# Shaping a minibinder against a putative quinol monooxygenase

A methionine on a strand of the target lies among the binder's aromatic side chains, near a helix and loop rich in glycine, alanine and proline. The target is a putative quinol monooxygenase from Microbacteriaceae, and the binder is an 88-residue helical minibinder. All structures and binding outcomes here are computed, not measured.

Target sequence: MPTEIITLTVQPGRRAEFLQKVAETGPAYLAQPGVQSARFFTQIDDDDSVLGVIDWASKADLEAAVASPAGQSFLGAIGPLLAGAPAMRLGEAVPA

Starting binder: SEDEDEETEEERRLRRRLVRLLRRIVRILREIIRRFDDDELERMLRQLEAAIDEFAGERERYKQIYYSTIAKSQLRDIIRKLIRKIRR

Computed backbone of the complex, before any changes:
């Protein structure tokens, strides 16, 4: 089960607007098949950054969700508010 | 497991064509935007260029989709803003 870790750098002063777009379009994207859990965070020591952690059932589900109408709507809504390309990583959990 | 599907030659060719088209569009937009002396439009264009560059260099399919979708949305906003400025 891959975990997607995302850092989204937002244009200065636009984080509240960014979060509103996430609230409007994110639920449909995060309801796509294979989303096991999802959490977004405002970064404490960087006013322009939002962090995301999404657990997927499979990498194929992630790819399908991103390509879906809901995923395209979400990315299309937030894209104009970004200051740079998202930093995205996939990992597998290490049993603790 | 299936961590990454390889691009077919046709998919690679199409991606390269899209990148070339997007870069041509950026060059045209840069010339148009210079006439308006608008700092926001110039910033939006630089952001679009960055997204295109990430798309062009990315091997992971899900990231390619992320970057191309972001680039498309940024391009749409630039065009909308330009249309509004031209109509004035």
């Amino acid at each position: 089960m891959p975990t997607e870790i995302i850092t989204l750098t937002v244009q200065p002063g636009r984080r509240a607007e960014f979060l509103q777009k996430v609230a409007e379009t994110g639920p449909a994207y995060l309801a796509q098949p294979g989303v096991q859990s999802a959490r977004f965070f405002t970064q404490i020591d960087d006013d322009d950054s939002v962090l995301g952690v999404i657990d997927w059932a499979s990498k194929a589900d992630l790819e399908a969700a991103v390509a879906s109408p809901a995923g395209q709507s979400f990315l299309g809504a937030i894209g104009p508010l970004l200051a740079g390309a998202p930093a995205m990583r996939l990992g597998e959990a290490v049993p603790a | 497991s299936e961590d990454e599907d390889e691009e077919t030659e046709e998919e690679r060719r199409l991606r390269r064509r899209l990148v070339r088209l997007l870069r041509r569009i950026v060059r045209i937009l840069r010339e148009i935007i210079r006439r308006f002396d608008d700092d926001e439009l110039e910033r939006m264009l630089r952001q679009l260029e960055a997204a295109i560059d990430e798309f062009a260099g990315e091997r992971e399919r899900y990231k390619q989709i992320y970057y191309s979708t972001i680039a498309k949305s940024q391009l749409r906003d630039i065009i909308r803003k330009l249309i509004r400025k031209i109509r004035r």

Every change is made in the binder. Each mutant is built from and compared with the working design, the best one so far.

## 1. p.Lys72Arg and p.Ser73Asn

What do larger polar side chains do in helix 3?

Result: Predicted affinity decreases sharply. Binder Arg72 gains a hydrogen bond to target Gln72, but Asn73 keeps only target Gly76, losing serine's contact with Pro80. Asparagine may fit this close approach poorly, although neither change is tested alone.

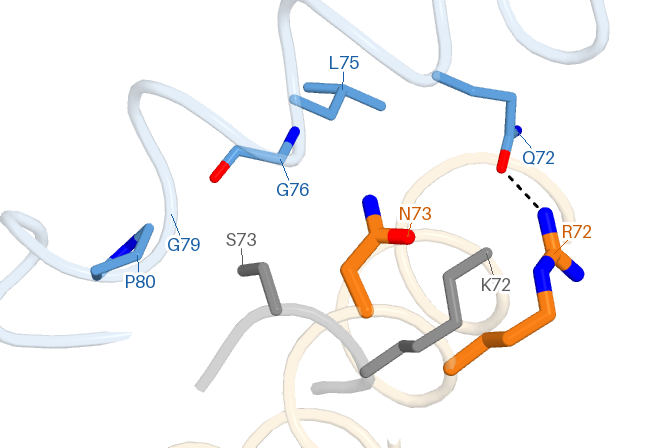
Changes p.Lys72Arg and p.Ser73Asn, old side chains gray and new ones orange, with target Gln72, Gly76 and Pro80 in blue. Dashes in these pictures mark polar contacts in a single prediction; a bond that most other predictions lack is treated as absent in the text.

## 2. p.Gln47Ile, p.Arg61Tyr and p.Ile70Tyr

How does the site receive an isoleucine and two new rings?

Result: This mutant comes out far behind in the prediction. Binder Ile47 loses glutamine's hydrogen bonds to target Gln11 and the Leu82 backbone. Binder Tyr61 settles against target Glu63, and Tyr70 adds target Ala85. Lost hydrogen bonds may outweigh the added packing, but no single change can be blamed.

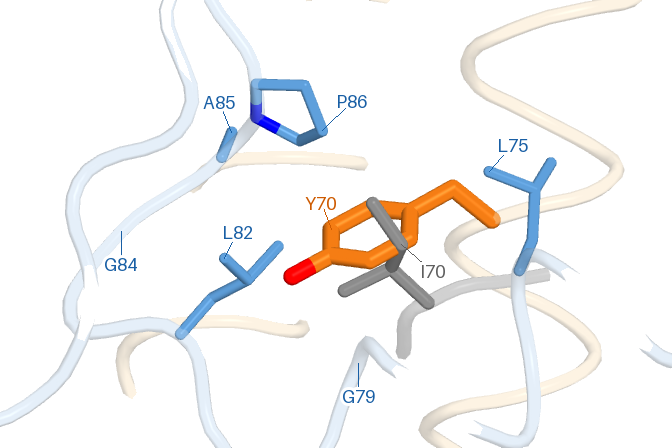
Change p.Ile70Tyr beside target Gly79, Leu82, Ala85 and Pro86.

## 3. p.Gln47Asn

What happens when this helix 2 amide is shortened?

Result: The modelled interface improves, and the mutant becomes the working design. Binder Asn47 gives up target Gln11 but keeps the hydrogen bond to the Leu82 backbone and the contact with Ala83. A shorter side chain may hold this loop at less cost in flexibility.

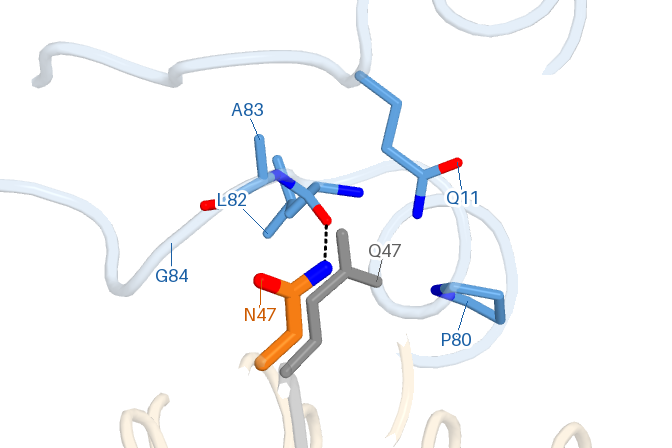
Change p.Gln47Asn with target Gln11, Leu82 and Ala83.

## 4. p.Ile65Met and p.Ser73Ala

How do a flexible methionine and a small alanine fare together?

Result: The mutant is predicted to bind more weakly. Binder residue 65 still lies against target Val66 and Ala67, and residue 73 against target Gly76 and Pro80. The contacts do not explain the decline.

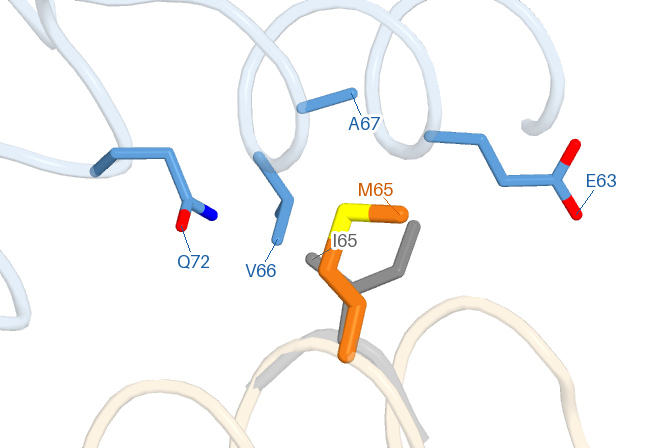
Change p.Ile65Met near target Val66 and Ala67.

## 5. p.Glu54Asp and p.Thr69Val

What follows from shortening an acid and swapping a hydroxyl for a methyl?

Result: The modelled interface deteriorates. Binder Asp54 now only grazes target Ala85. Binder Val69 adds contact with target Val66 but cannot make threonine's hydrogen bond to Gln72. Hydrogen bonds to the target backbone at Leu82 and Pro86 also vanish, suggesting a looser hold on the loop.

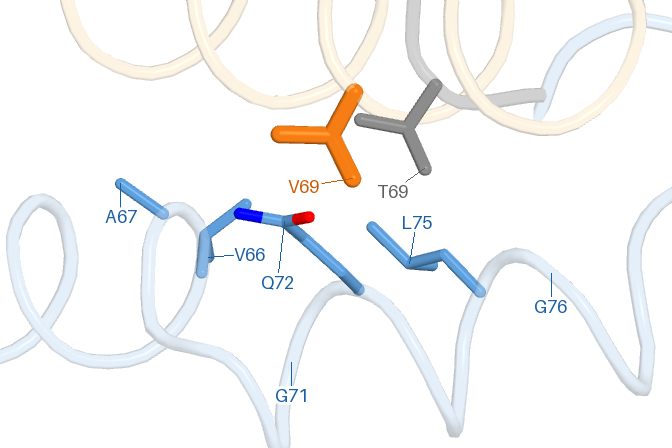
Change p.Thr69Val among target Val66, Gln72 and Leu75.

## 6. p.Asn47Tyr

How does a ring compare with the short amide?

Result: Predicted affinity decreases. Binder Tyr47 rests on target Gly79, Leu82 and Gly84, giving up the Leu82 backbone hydrogen bond and the Ala83 contact. Farther off, binder Glu60 loses its salt bridge to target Lys59. The loop's backbone seems better served by a compact polar partner.

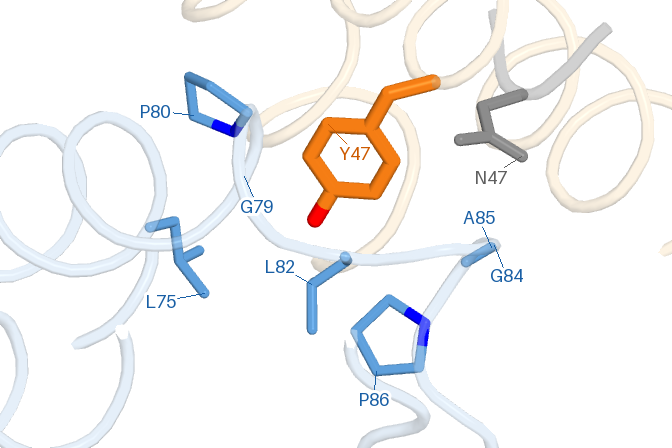
Change p.Asn47Tyr beside target Gly79, Leu82 and Gly84.

## 7. p.Asp5Gly and p.Tyr62Trp

What if a loop acid goes and a helix 3 ring grows?

Result: The mutant is predicted to bind more tightly, and both changes carry forward. Binder Trp62 keeps tyrosine's contacts with target Lys59, Leu62, Glu63, Met88 and Leu90, and also reaches target Glu4. Binder Gly5 drops a contact with target Lys59 but removes a negative charge near Glu63. Broader packing, reduced repulsion or both could account for the gain.

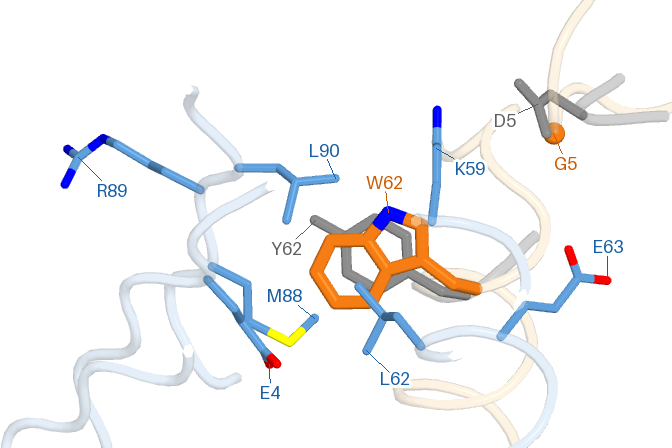
Changes p.Asp5Gly and p.Tyr62Trp with target Glu4, Lys59, Leu62, Glu63, Met88 and Leu90.

## 8. p.Gln74Asp

What does a short acid do in place of this helix 3 amide?

Result: The modelled interface deteriorates greatly. Binder Gln74 donates a hydrogen bond to the backbone of target Gly79, whereas aspartate scarcely reaches Gly79 or Pro80. Charged aspartate cannot donate that bond, and its charge is probably costly near backbone carbonyls.

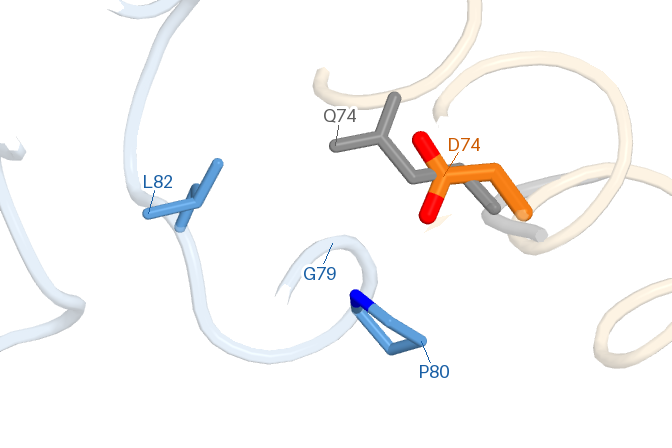
Change p.Gln74Asp near target Gly79, Pro80 and Leu82.

## 9. p.Trp62Tyr and p.Tyr66Met

What comes of restoring one tyrosine while replacing another?

Result: The pair comes out behind in the prediction. Binder residue 62 loses target Glu4, Lys59 and Met88. Binder Met66 keeps target Leu75 and Met88 but lets go of Val66 and Pro86. Thinner packing is a plausible cause, with each change's share unknown.

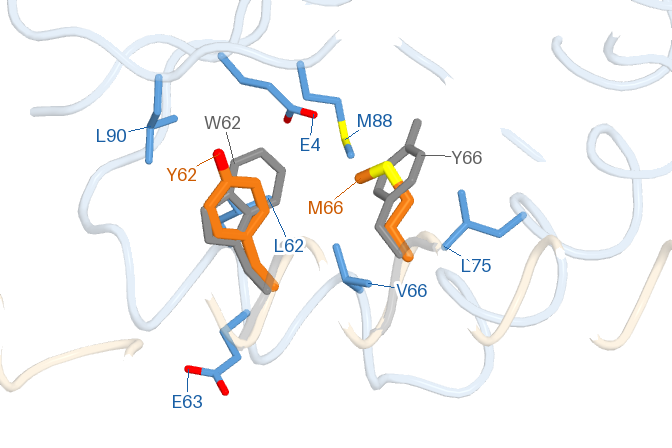
Changes p.Trp62Tyr and p.Tyr66Met with target Glu4, Val66, Leu75 and Met88.

## 10. p.Ala50Ser and p.Tyr66Leu

How does leucine fare at position 66, alongside a new serine in helix 2?

Result: Predicted affinity is about the same, so the working design stays. Binder Leu66 retains target Leu75, Pro86 and Met88, though not Val66, while Ser50 eases away from target Gly84. A ring at binder position 66 appears dispensable if a hydrophobic side chain still covers this patch.

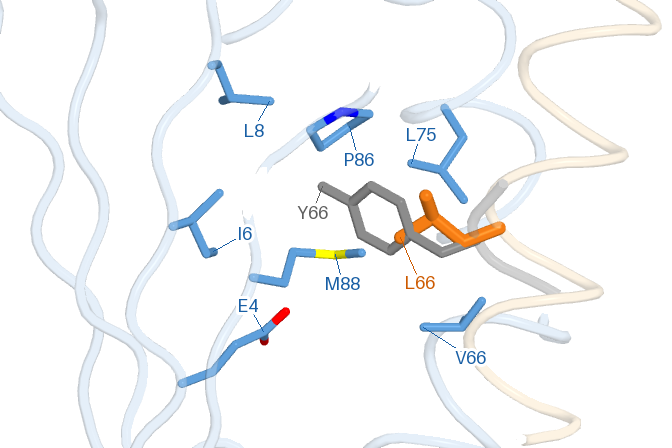
Change p.Tyr66Leu among target Val66, Leu75, Pro86 and Met88.

## 11. p.Glu40Leu and p.Tyr67Thr

What happens when an acid becomes leucine and a ring becomes threonine?

Result: Weaker binding is predicted. Binder residue 40 has no lasting target contact in either form. Binder Thr67 only brushes target Met88, whereas tyrosine covers Ala85, Pro86 and Met88 and hydrogen-bonds to the Pro86 backbone. Losing the ring is the likelier cause, though it is not isolated.

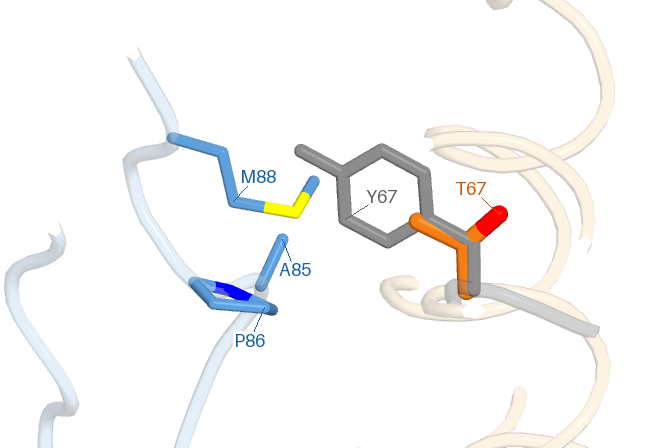
Change p.Tyr67Thr beside target Ala85, Pro86 and Met88.

## 12. p.Gln74Met

How does a nonpolar side chain of similar length compare with glutamine?

Result: The prediction puts them about level, and the change is not kept. Binder Met74 trades the hydrogen bond to the target's Gly79 backbone for packing against Gly79 and Leu82. That packing may make up for the bond, as aspartate's faint contact could not.

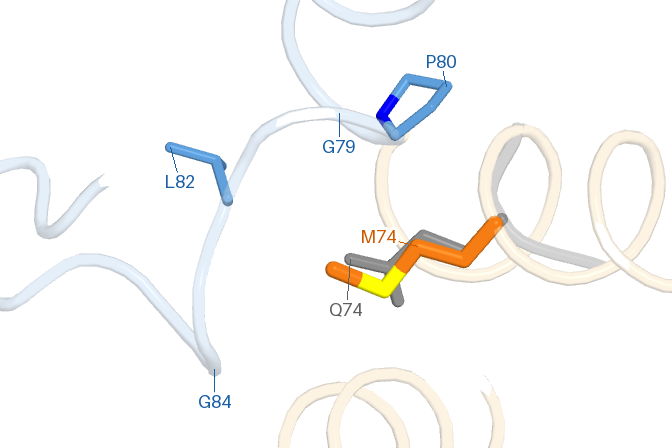
Change p.Gln74Met with target Gly79 and Leu82.

## 13. p.Ala51Val, p.Ser73Ala and p.Gln74Met

What do two previously tried changes do alongside a valine in helix 2?

Result: Predicted affinity increases, and all three enter the working design. Binder Val51 meets target Gly84 and Ala85, where alanine hardly reached Ala85. Binder Ala73 keeps target Gly76 and Pro80, and Met74 again exchanges its hydrogen bond for packing. Since p.Gln74Met alone is neutral, valine's added contact is an appealing explanation, but Ala73 or the combination may matter too.

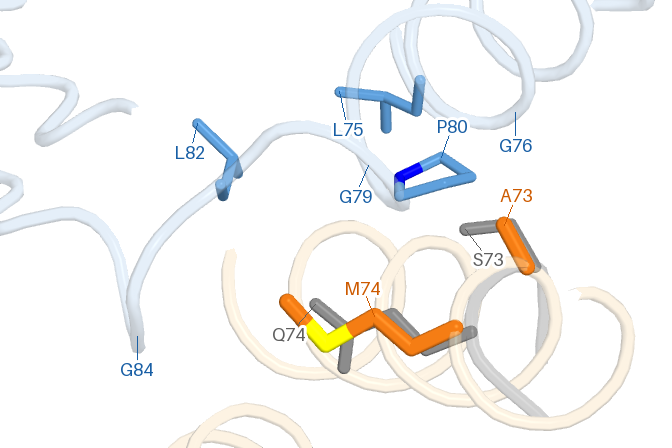
Changes p.Ser73Ala and p.Gln74Met near target Gly76, Gly79, Pro80 and Leu82.

## 14. p.Ala50Val

What does another valine next door do?

Result: The modelled interface is about as good as before, and alanine stays. Binder Val50 turns a glancing contact with target Gly84 into packing, with no evident benefit.

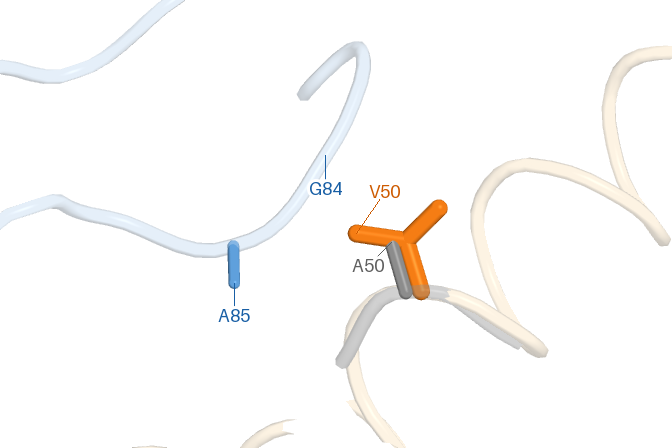
Change p.Ala50Val beside target Gly84 and Ala85.

## 15. p.Thr69Ser

What happens without threonine's methyl group?

Result: Predicted affinity holds roughly steady, and the change is set aside. Binder Ser69 keeps the hydrogen bond to target Gln72 and the contact with Leu75. The packing it loses against Gln72 seems to count for little.

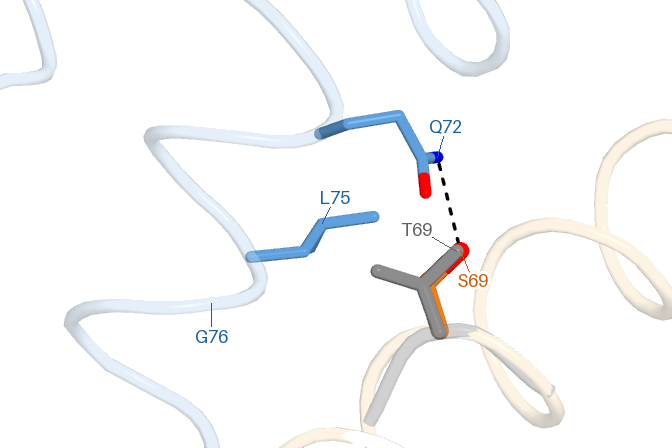
Change p.Thr69Ser with target Gln72 and Leu75.

## 16. p.Thr69Ile

What if the same position becomes larger and nonpolar?

Result: The mutant roughly ties in the prediction, so threonine remains. Binder Ile69 loses the hydrogen bond to target Gln72, still touches Gln72 and Leu75, and adds Val66. This tolerance suggests that the decline in mutant 5 owes more to p.Glu54Asp, or to the pairing, than to the missing hydroxyl.

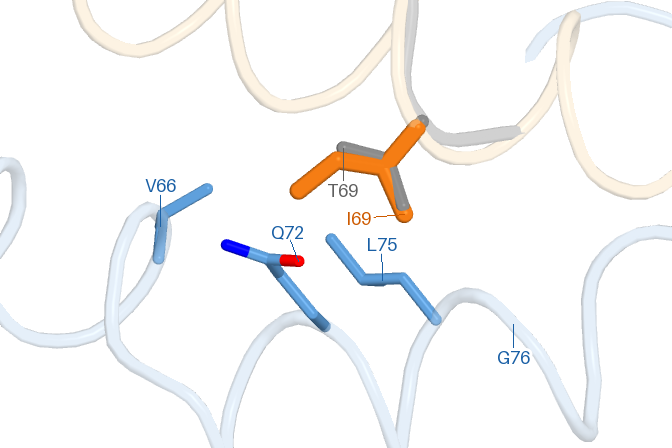
Change p.Thr69Ile among target Val66, Gln72 and Leu75.

## The final design

Mutant 13 is the best overall and comes out far ahead of the start in the prediction. It carries p.Asp5Gly, p.Gln47Asn, p.Ala51Val, p.Tyr62Trp, p.Ser73Ala and p.Gln74Met, and its interface is modelled with confidence.

Final binder: SEDEGEETEEERRLRRRLVRLLRRIVRILREIIRRFDDDELERMLRNLEAVIDEFAGERERWKQIYYSTIAKAMLRDIIRKLIRKIRR

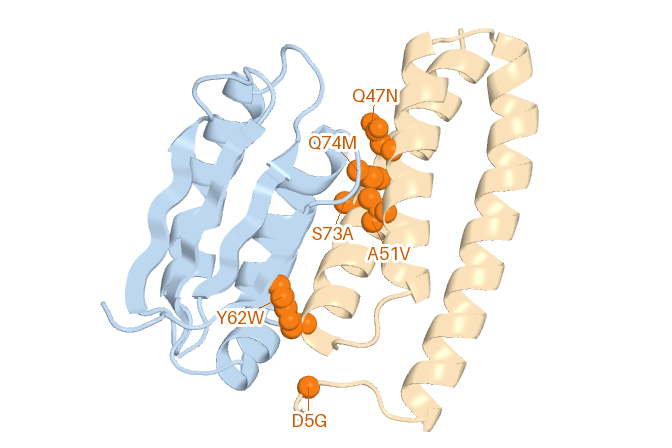
The final complex, with the target pale blue, the binder pale orange and side chains that differ from the start as orange spheres.

## What this target wants from a binder

The predictions favor large hydrophobic side chains on binder helix 3 around target Met88: tryptophan at 62, tyrosine at 67, and tyrosine or perhaps leucine at 66. These preferences all rest on combined changes. Binder Ile65 and Ile70 extend the packing, while Glu60 pairs with target Lys59.

Along target Gly76 to Pro86, the predictions favor a close fit to the backbone. Binder position 47 does best with a short amide, and 74 accepts a long neutral side chain, either glutamine or methionine. Binder Val51 and Ala73 are favored together with Met74. Positions 50 and 69 tolerate both polar and nonpolar residues of modest size.

The predictions argue most directly against aspartate at binder position 74 and tyrosine at 47. With less certainty, they also discourage extra bulk at 70 or 73, shorter side chains at 54 or 67, and a loop acid near target Glu63.